Reading a nanobody interface on a DUF86 protein

The surface this nanobody covers is mostly helical, with hydrophobic side chains lying among charged and polar ones. It belongs to a DUF86 domain-containing protein from Phaeodactylibacter xiamenensis. All structures and binding changes here come from computation, and none is measured at the bench.

Target sequence: MYEKKNFTYIMTILESIEKIFLYTESFEDPDRFFEANEQMNFNASQILLLVIGEEVKKIDNNLKEEHKGIPWPEISKLRNRIAHDYRSIDPNISFDIIKNYLPKLKSELVKMLDKVSFESALLIKTVNSNQYRHLKYLIDEEE

Starting nanobody: QVQLQESGGGLVQAGGSLRLSCAASGNIDSIYTAGWYRQAPGKEREFVAAIYGGGDTTYADSVKGRFTISRDNAKNTVYLQMNSLKPEDTAVYYCASLFDQYWGQGTQVTVSS

Here is the predicted structure of the unmutated complex.
């Protein structure tokens, strides 16, 4: 079992993913996604992608080695692109990552939680909080 | 910095096949998750296909069953096999490194009727 600190990193990433899904669920087209609400949905999604890229760096390397299907170094590089070259972010690529890749990352992160040492009460308390309420599916699976 | 170079484009008859290649150089770790996009004259760039680090693939509805994306990690190359080509497939095809967001220069595919 991996150390409890990995719980915080994985939960932060999962919460970020669920919020991106909320911000993007009504769009089928990257141009509409980019243009909507004076770019509010696009900009909010990019900051959360930045959080994801930063948090994946913190996950235990041995735990990541057990999940080699995820391109951990590439995800980390996305953080740098957003932080240092924001004007170059392509809405077509971002939309593809969000719609077609983030569901796969979510699925693997859920599996990774099973390998992390934490009290069941902590998970229940966390997903019942306002910030993490969209992660309640994590306790439904444990039932 | 990653340099992406497409090749394999050309003129082909409807119903024919082409295989596009995208070779990466420079910071080569960036090609594991890659995609193909295309842009026809006077139109916006559109998604064609992507391959992700775990090997999963996605395709635009317009190319499903006809196009296959693949990757050779040893060669740092991504391929797009295009079968049963139609005149509406005529476009400049671009490969992209998805997480790094690097683009190739593009290769022209022209499908004549």
């Amino acid at each position: 079992m991996y150390e409890k600190k990995n719980f915080t990193y994985i939960m932060t990433i999962l919460e970020s993913i669920e919020k991106i899904f909320l911000y993007t669920e009504s769009f089928e087209d990257p141009d509409r996604f980019f243009e909507a609400n004076e770019q509010m949905n696009f900009n909010a999604s990019q900051i959360l992608l930045l959080v994801i890229g930063e948090e994946v760096k913190k996950i235990d390397n041995n735990l990541k080695e057990e999940h080699k299907g995820i391109p951990w170094p590439e995800i980390s590089k996305l953080r740098n692109r957003i932080a240092h070259d924001y004007r170059s972010i392509d809405p077509n690529i971002s939309f593809d990552i969000i719609k077609n890749y983030l569901p796969k990352l979510k699925s693997e992160l859920v599996k990774m939680l099973d390998k992390v040492s934490f009290e069941s009460a902590l998970l229940i308390k966390t997903v019942n909080s306002n910030q993490y309420r969209h992660l309640k599916y994590l306790i439904d699976e444990e039932e | 910095q990653v340099q992406l170079q497409e090749s394999g484009g050309g003129l082909v008859q409807a119903g024919g096949s082409l295989r596009l290649s995208c070779a990466a150089s420079g910071n080569i770790d960036s090609i594991y998750t890659a995609g193909w996009y295309r842009q026809a004259p006077g139109k916006e760039r559109e998604f064609v296909a992507a391959i992700y680090g775990g090997g999963d693939t996605t395709y635009a509805d317009s190319v499903k069953g006809r196009f296959t994306i693949s990757r050779d990690n040893a060669k740092n190359t991504v391929y797009l096999q295009m079968n049963s080509l139609k005149p509406e497939d005529t476009a400049v095809y671009y490969c992209a490194s998805l997480f790094d967001q690097y683009w190739g220069q593009g290769t022209q595919v022209t499908v004549s009727s």

Numbering runs sequentially along each chain. Mutations are always in the binder, and each candidate is built on the running best and compared with it.

1. Q: What comes of alanine in place of Asp29 and isoleucine in place of Phe99?
A: Computed binding goes down sharply. In CDR3, Phe99 rests against the target's Glu74, Ile75, Leu78, Ile97 and Tyr101, while Asp29 in CDR1 only grazes target Lys77. The candidate has no reliable pose, but losing the well-packed ring is the likelier cause.

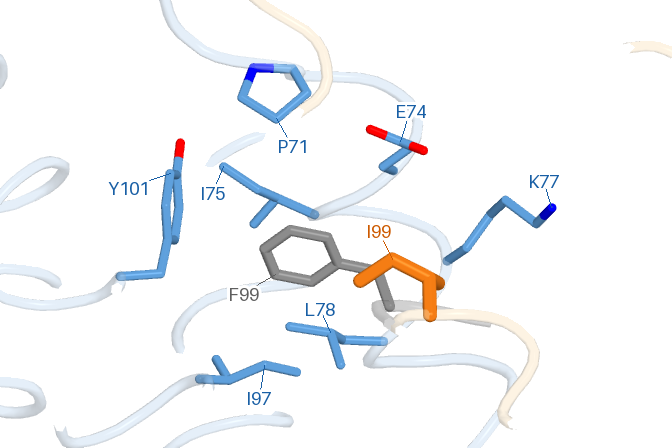
Isoleucine (new, orange) replaces Phe99 (old, gray) near target Ile75, Leu78, Ile97 and Tyr101 (blue). Throughout, dashed lines are the polar contacts of just the one model drawn; the text goes by what most predictions agree on, which may be fewer bonds.

2. Q: What about valine in place of Asp29, leucine in place of Phe99 and glutamine in place of Asp100?
A: The set is predicted to impair binding severely, leaving the pose uncertain. Asp100 ordinarily lies against target Lys77, with a backbone hydrogen bond to target Arg81. Leucine is hydrophobic but lacks Phe99's flat face, which may matter, though the three effects cannot be separated.

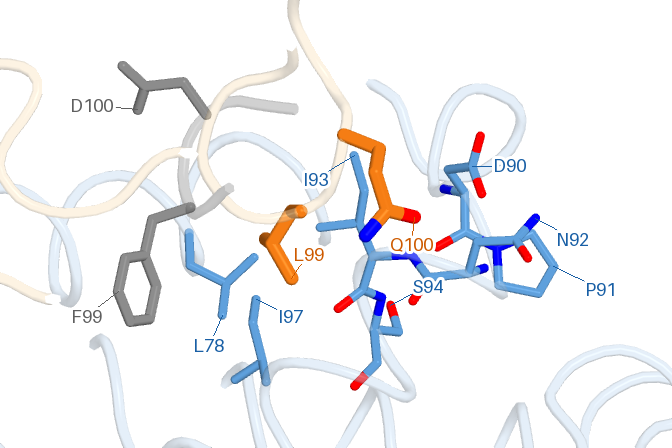
Leucine at 99 and glutamine at 100, laid onto the earlier pose, with target Leu78, Ile93 and Ile97.

3. Q: How does the binder fare with tyrosine in place of Gly53, tryptophan in place of Phe99 and glutamate in place of Tyr102?
A: It is less likely to bind, by the model, and finds no convincing pose. Gly53 and Tyr102 have only marginal contacts to lose. Tryptophan may be too bulky for Phe99's site, although either companion could also interfere.

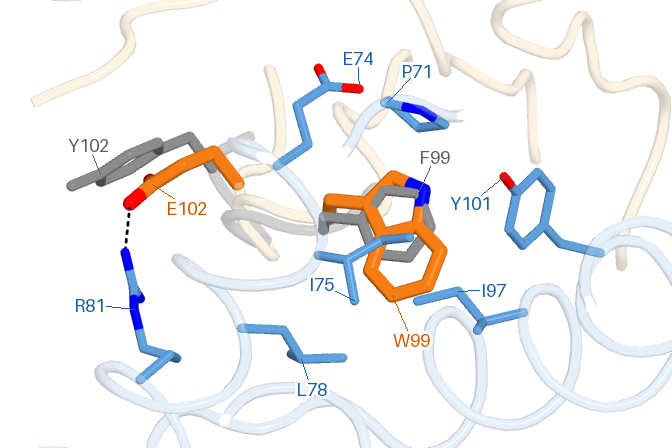
Tryptophan at 99 and glutamate at 102, with target Leu78, Arg81 and Ile97.

4. Q: What does serine in place of Gln101 do?
A: This is expected to hurt binding. CDR3's Gln101 packs against target Ile89 and Ile93 and hydrogen-bonds to the backbone of target Asp90. Serine is probably too short to do the same, though its placement is unresolved.

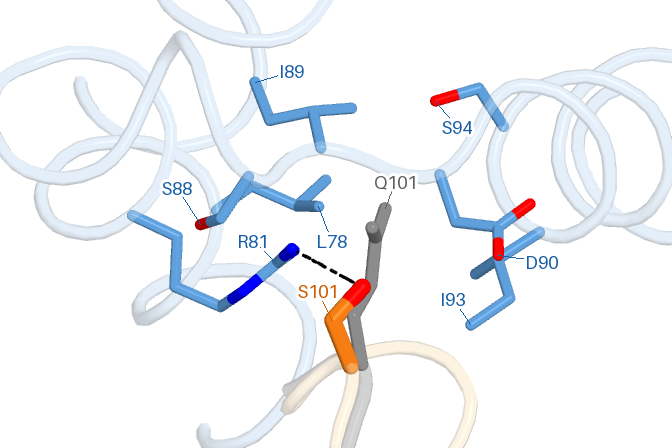
Serine replacing Gln101, with target Ile89, Asp90 and Ile93.

5. Q: And threonine in place of Tyr52, with arginine in place of Phe99?
A: The pair is computed to be strongly unfavorable, with no dependable pose. Tyr52 in CDR2 hydrogen-bonds to target Asp96 and leans on target Tyr101. Both binder rings disappear, and arginine would bring a charge into a largely hydrophobic site.

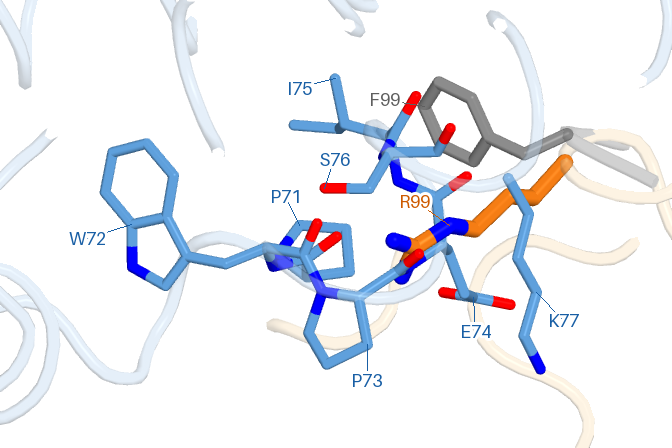
Arginine at 99, laid onto the earlier pose, with target Pro71, Glu74 and Ile75.

6. Q: What follows from tyrosine in place of Ile31 and phenylalanine in place of Tyr52?
A: Computed binding holds about level. Tyr31 only brushes target Glu74. Phe52 gives up the hydrogen bond to target Asp96 but still packs against target Tyr101, suggesting that the ring matters more than its hydroxyl here.

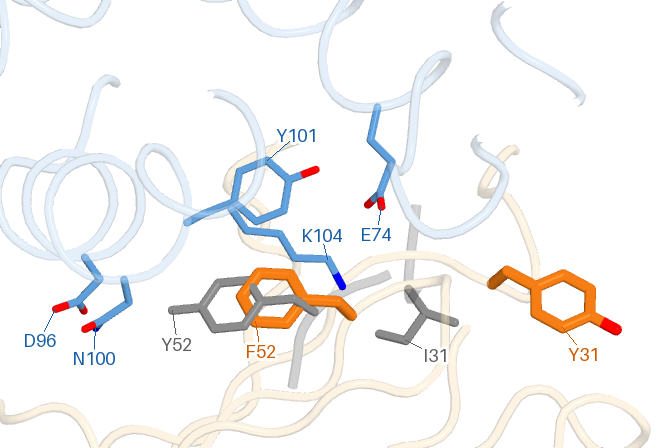
Phenylalanine at 52 and tyrosine at 31, with target Glu74, Asp96 and Tyr101.

7. Q: What happens with tyrosine in place of Asp29?
A: Predicted binding is essentially unchanged. Tyrosine skims target Glu74 and Lys77, engaging little more than aspartate does. This tolerance points suspicion toward the other mutations in candidates 1 and 2.

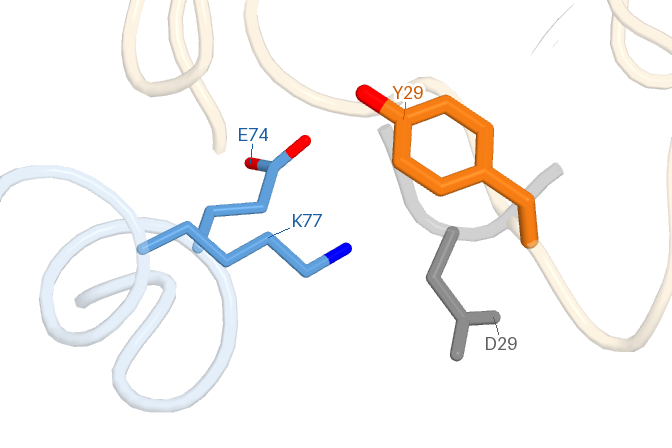
Tyrosine replacing Asp29, with target Glu74 and Lys77.

8. Q: How about lysine in place of Ile31?
A: The model finds binding about as likely as before. Ile31 has no consistent contact, and lysine approaches target Glu74 without forming a salt bridge. Binder Tyr52 loses its hydrogen bond to target Asp96, again at no evident cost.

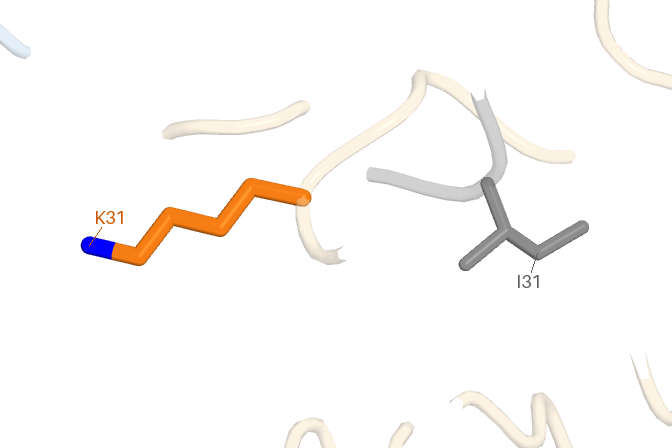
Lysine replacing Ile31, with the old binder laid onto the new pose and no target residue near enough to draw.

9. Q: What results from leucine in place of Asp56 and asparagine in place of Thr58?
A: Computed binding goes up substantially, making this the running best. In CDR2, Leu56 keeps aspartate's contact with target Lys104 and adds target Tyr101, while Asn58 stays against target Asn100. Binder Thr33 and Tyr52 also gain packing. A hydrophobic side chain plausibly suits the target's ring, but neither mutation is tested alone.

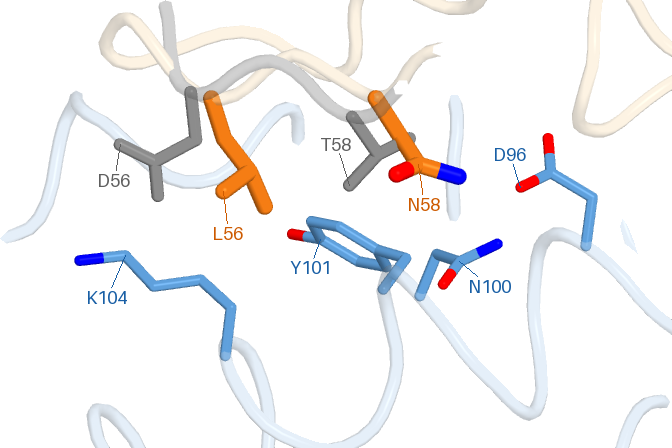
Leucine at 56 and asparagine at 58, with target Asn100, Tyr101 and Lys104.

10. Q: What about histidine in place of Tyr52 and asparagine in place of Gly54?
A: Together they are expected to hurt badly, and no trustworthy pose emerges. Tyr52 now packs against target Asp96, Asn100 and Tyr101, which a smaller, more polar ring may cover poorly. Replacing Gly54, near target Gly69, could also strain CDR2.

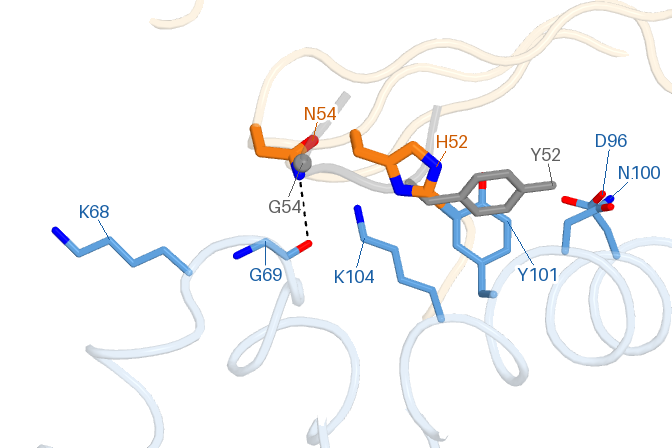
Histidine at 52 and asparagine at 54, with target Gly69, Asp96 and Tyr101.

11. Q: What comes of phenylalanine in place of Tyr52, tyrosine in place of Gly53 and isoleucine in place of Leu98?
A: Computed binding drops steeply. Tyr53 gains contacts along target Lys68 to Pro71, and Ile98 meets target Ile93 and Ile97. However, Phe52 retains only target Tyr101, binder Thr33 loses its packing, and binder Arg45 loses a salt bridge to target Asp90. Since Phe52 is tolerated in candidate 6, the bulk at 53 may be shifting the fit.

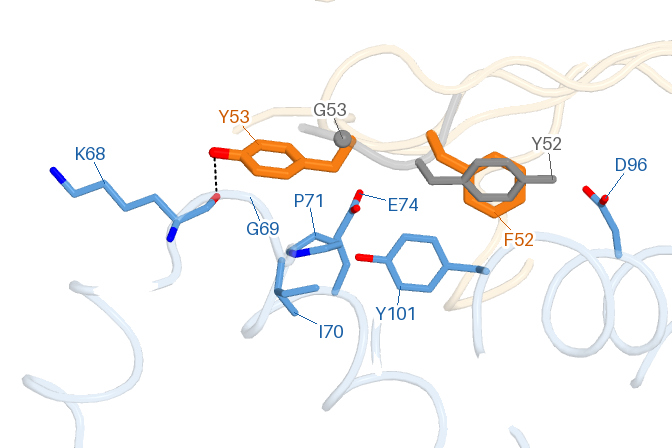
Phenylalanine at 52 and tyrosine at 53, with target Lys68, Pro71 and Tyr101.

12. Q: And tyrosine in place of Leu56, with asparagine in place of Leu98?
A: This binder is far less likely to bind, by the model, and its pose is in doubt. Tyrosine may crowd Leu56's spot beside target Tyr101 and Lys104. Alternatively, polar asparagine may sit badly near target Ile93 and Ile97, which Leu98 lightly touches.

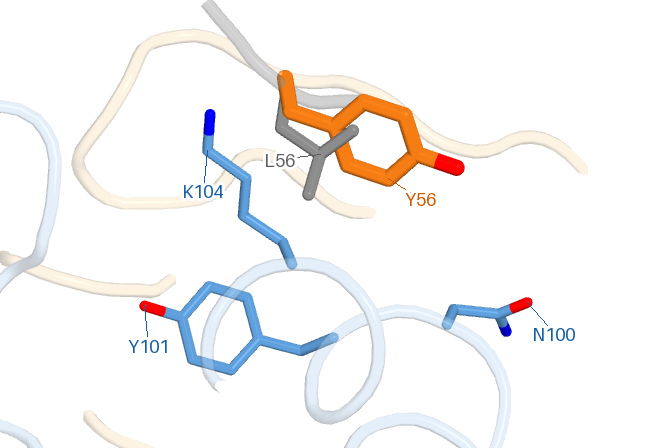
Tyrosine at 56, laid onto the earlier pose, with target Asn100, Tyr101 and Lys104.

13. Q: What happens with histidine in place of both Tyr32 and Tyr52, plus phenylalanine in place of Tyr102?
A: A large loss of binding is predicted, with no settled pose. Tyr32 normally packs against target Glu74 and bonds to it through the backbone, while Tyr102 hardly reaches target Arg81. His52, shared with candidate 10, is a suspect but is never isolated.

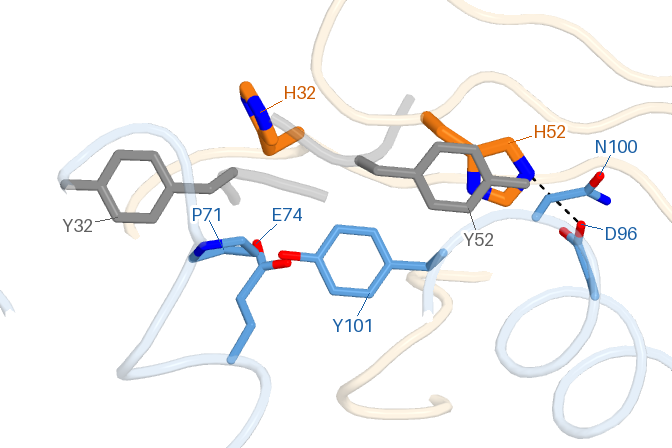
Histidines at 32 and 52, with target Glu74, Asp96 and Tyr101.

14. Q: What does valine in place of Tyr52 do by itself?
A: It is computed to be highly unfavorable. No firm pose remains, and short, branched valine presumably cannot span target Asp96, Asn100 and Tyr101 as tyrosine does.

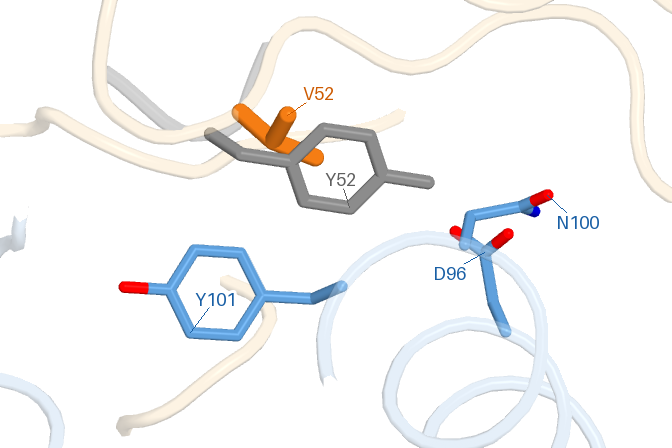
Valine replacing Tyr52, with target Asp96, Asn100 and Tyr101.

15. Q: How about serine in place of Thr33?
A: This is predicted to improve binding and becomes the running best. Serine sheds threonine's packing on target Pro71 and Glu74 but keeps the backbone and side-chain hydrogen bonds to that glutamate. Dropping the methyl may let CDR2 resettle: binder Tyr52 shifts toward target Ile97, and binder Asn58 bonds to target Asp96.

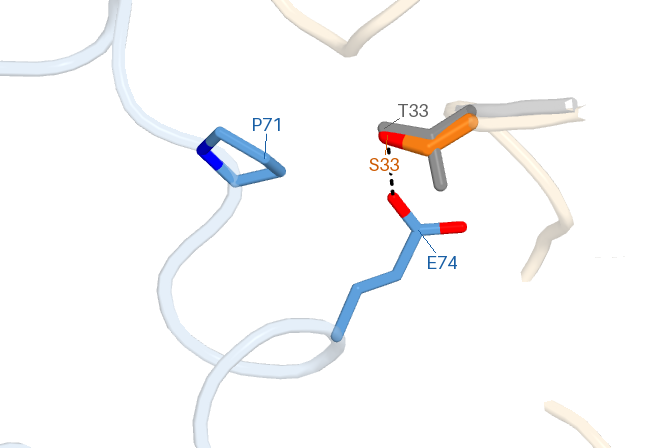
Serine replacing Thr33, with target Pro71 and Glu74.

16. Q: What follows from arginine in place of Gly54 and serine in place of Asp100?
A: Computed binding goes down. Ser100 preserves the contacts with target Lys77 and Arg81. Arg54 lies against target Lys68 and Gly69, and the new contacts of binder Tyr52 and Asn58 vanish. A long, positive side chain beside a lysine may be responsible.

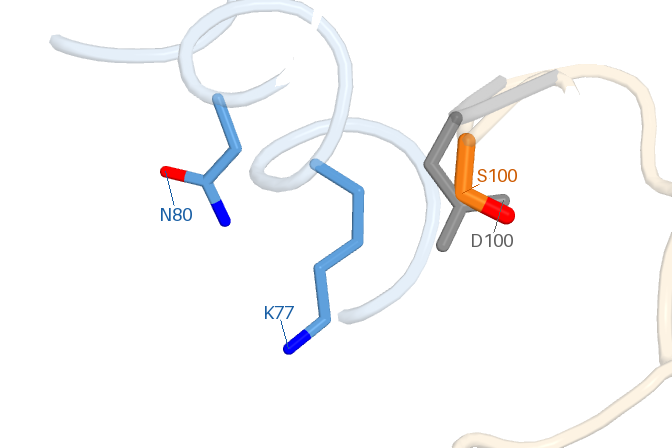
Serine replacing Asp100, with target Lys77 and Asn80.

17. Q: What about valine in place of Leu98, threonine in place of Asp100 and tyrosine in place of Gln101?
A: The trio is expected to help, and takes over as the running best. Val98 packs against target Ile97 instead of Ile93, and Thr100 keeps aspartate's contacts. Binder Tyr101 trades glutamine's hydrogen bonds for one to target Ser94, and spreads across target Leu78, Ile89, Ile93 and Ile97. Filling this hydrophobic patch is a plausible explanation, though the credit cannot be divided.

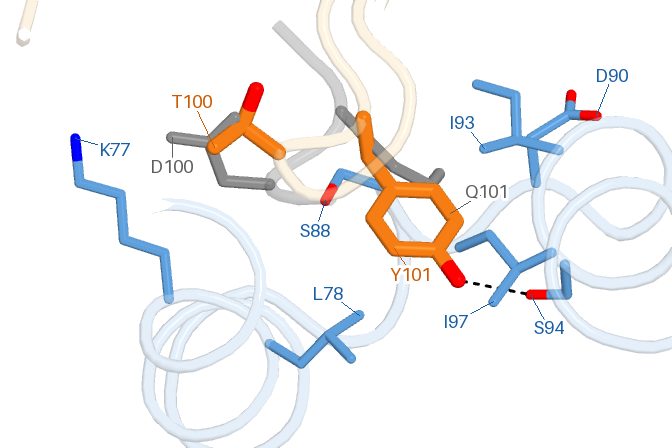
Tyrosine at 101 and threonine at 100, with target Lys77, Leu78, Ile93 and Ser94.

18. Q: What results from phenylalanine in place of Gly54, leucine in place of Phe99 and tryptophan in place of Tyr102?
A: The combination is predicted to impair binding greatly. Phe54 reaches target Gly69, Ile70, Lys104 and Glu108, and Trp102 stays on target Arg81. But Leu99 misses target Ile75 and Leu78, binder Leu56 leaves target Tyr101, and binder Asp29 loses a salt bridge to target Lys77. The added contacts apparently cannot offset these losses.

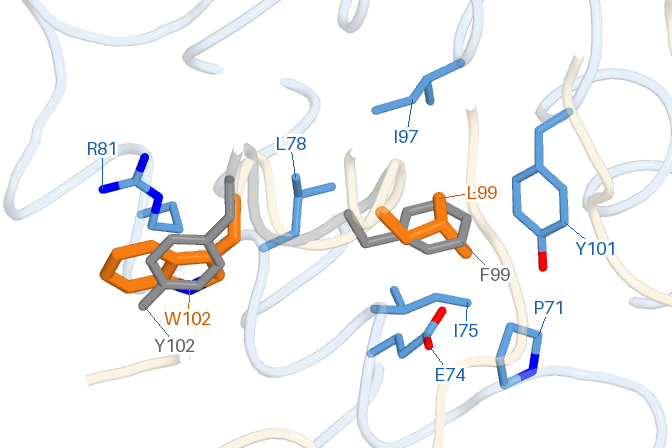
Leucine at 99 and tryptophan at 102, with target Ile75, Leu78 and Arg81.

Candidate 17 is the best overall, with a confidently modelled interface and far better predicted binding than the start. It carries Ser33, Leu56, Asn58, Val98, Thr100 and Tyr101.

Final nanobody: QVQLQESGGGLVQAGGSLRLSCAASGNIDSIYSAGWYRQAPGKEREFVAAIYGGGLTNYADSVKGRFTISRDNAKNTVYLQMNSLKPEDTAVYYCASVFTYYWGQGTQVTVSS

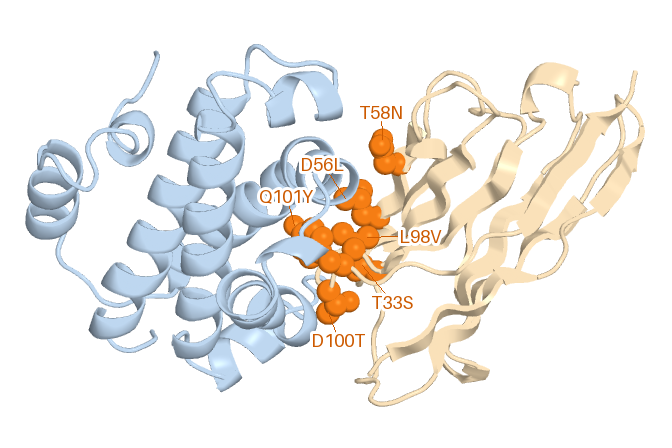
The final complex, with the target pale blue, the binder pale orange and mutated side chains as orange spheres.

The predictions favor aromatic side chains at the heart of this interface: binder Phe99 against target Ile75, Leu78 and Ile97, binder Tyr101 over target Ile89 and Ile93, and binder Tyr52 against target Asp96 and Tyr101. Around them, they favor a small hydroxyl side chain at binder position 33 for target Glu74, and the pairing of hydrophobic Leu56 with polar Asn58. The binder's framework residues Tyr37, Phe47 and Trp103 also pack against the target but are never varied, while its positions 29 and 31 tolerate some change.

In the binder, the predictions argue against shrinking position 52 or 101. They also discourage replacing Phe99, Gly53 or Gly54: every candidate that does so loses computed binding, although always with other mutations present.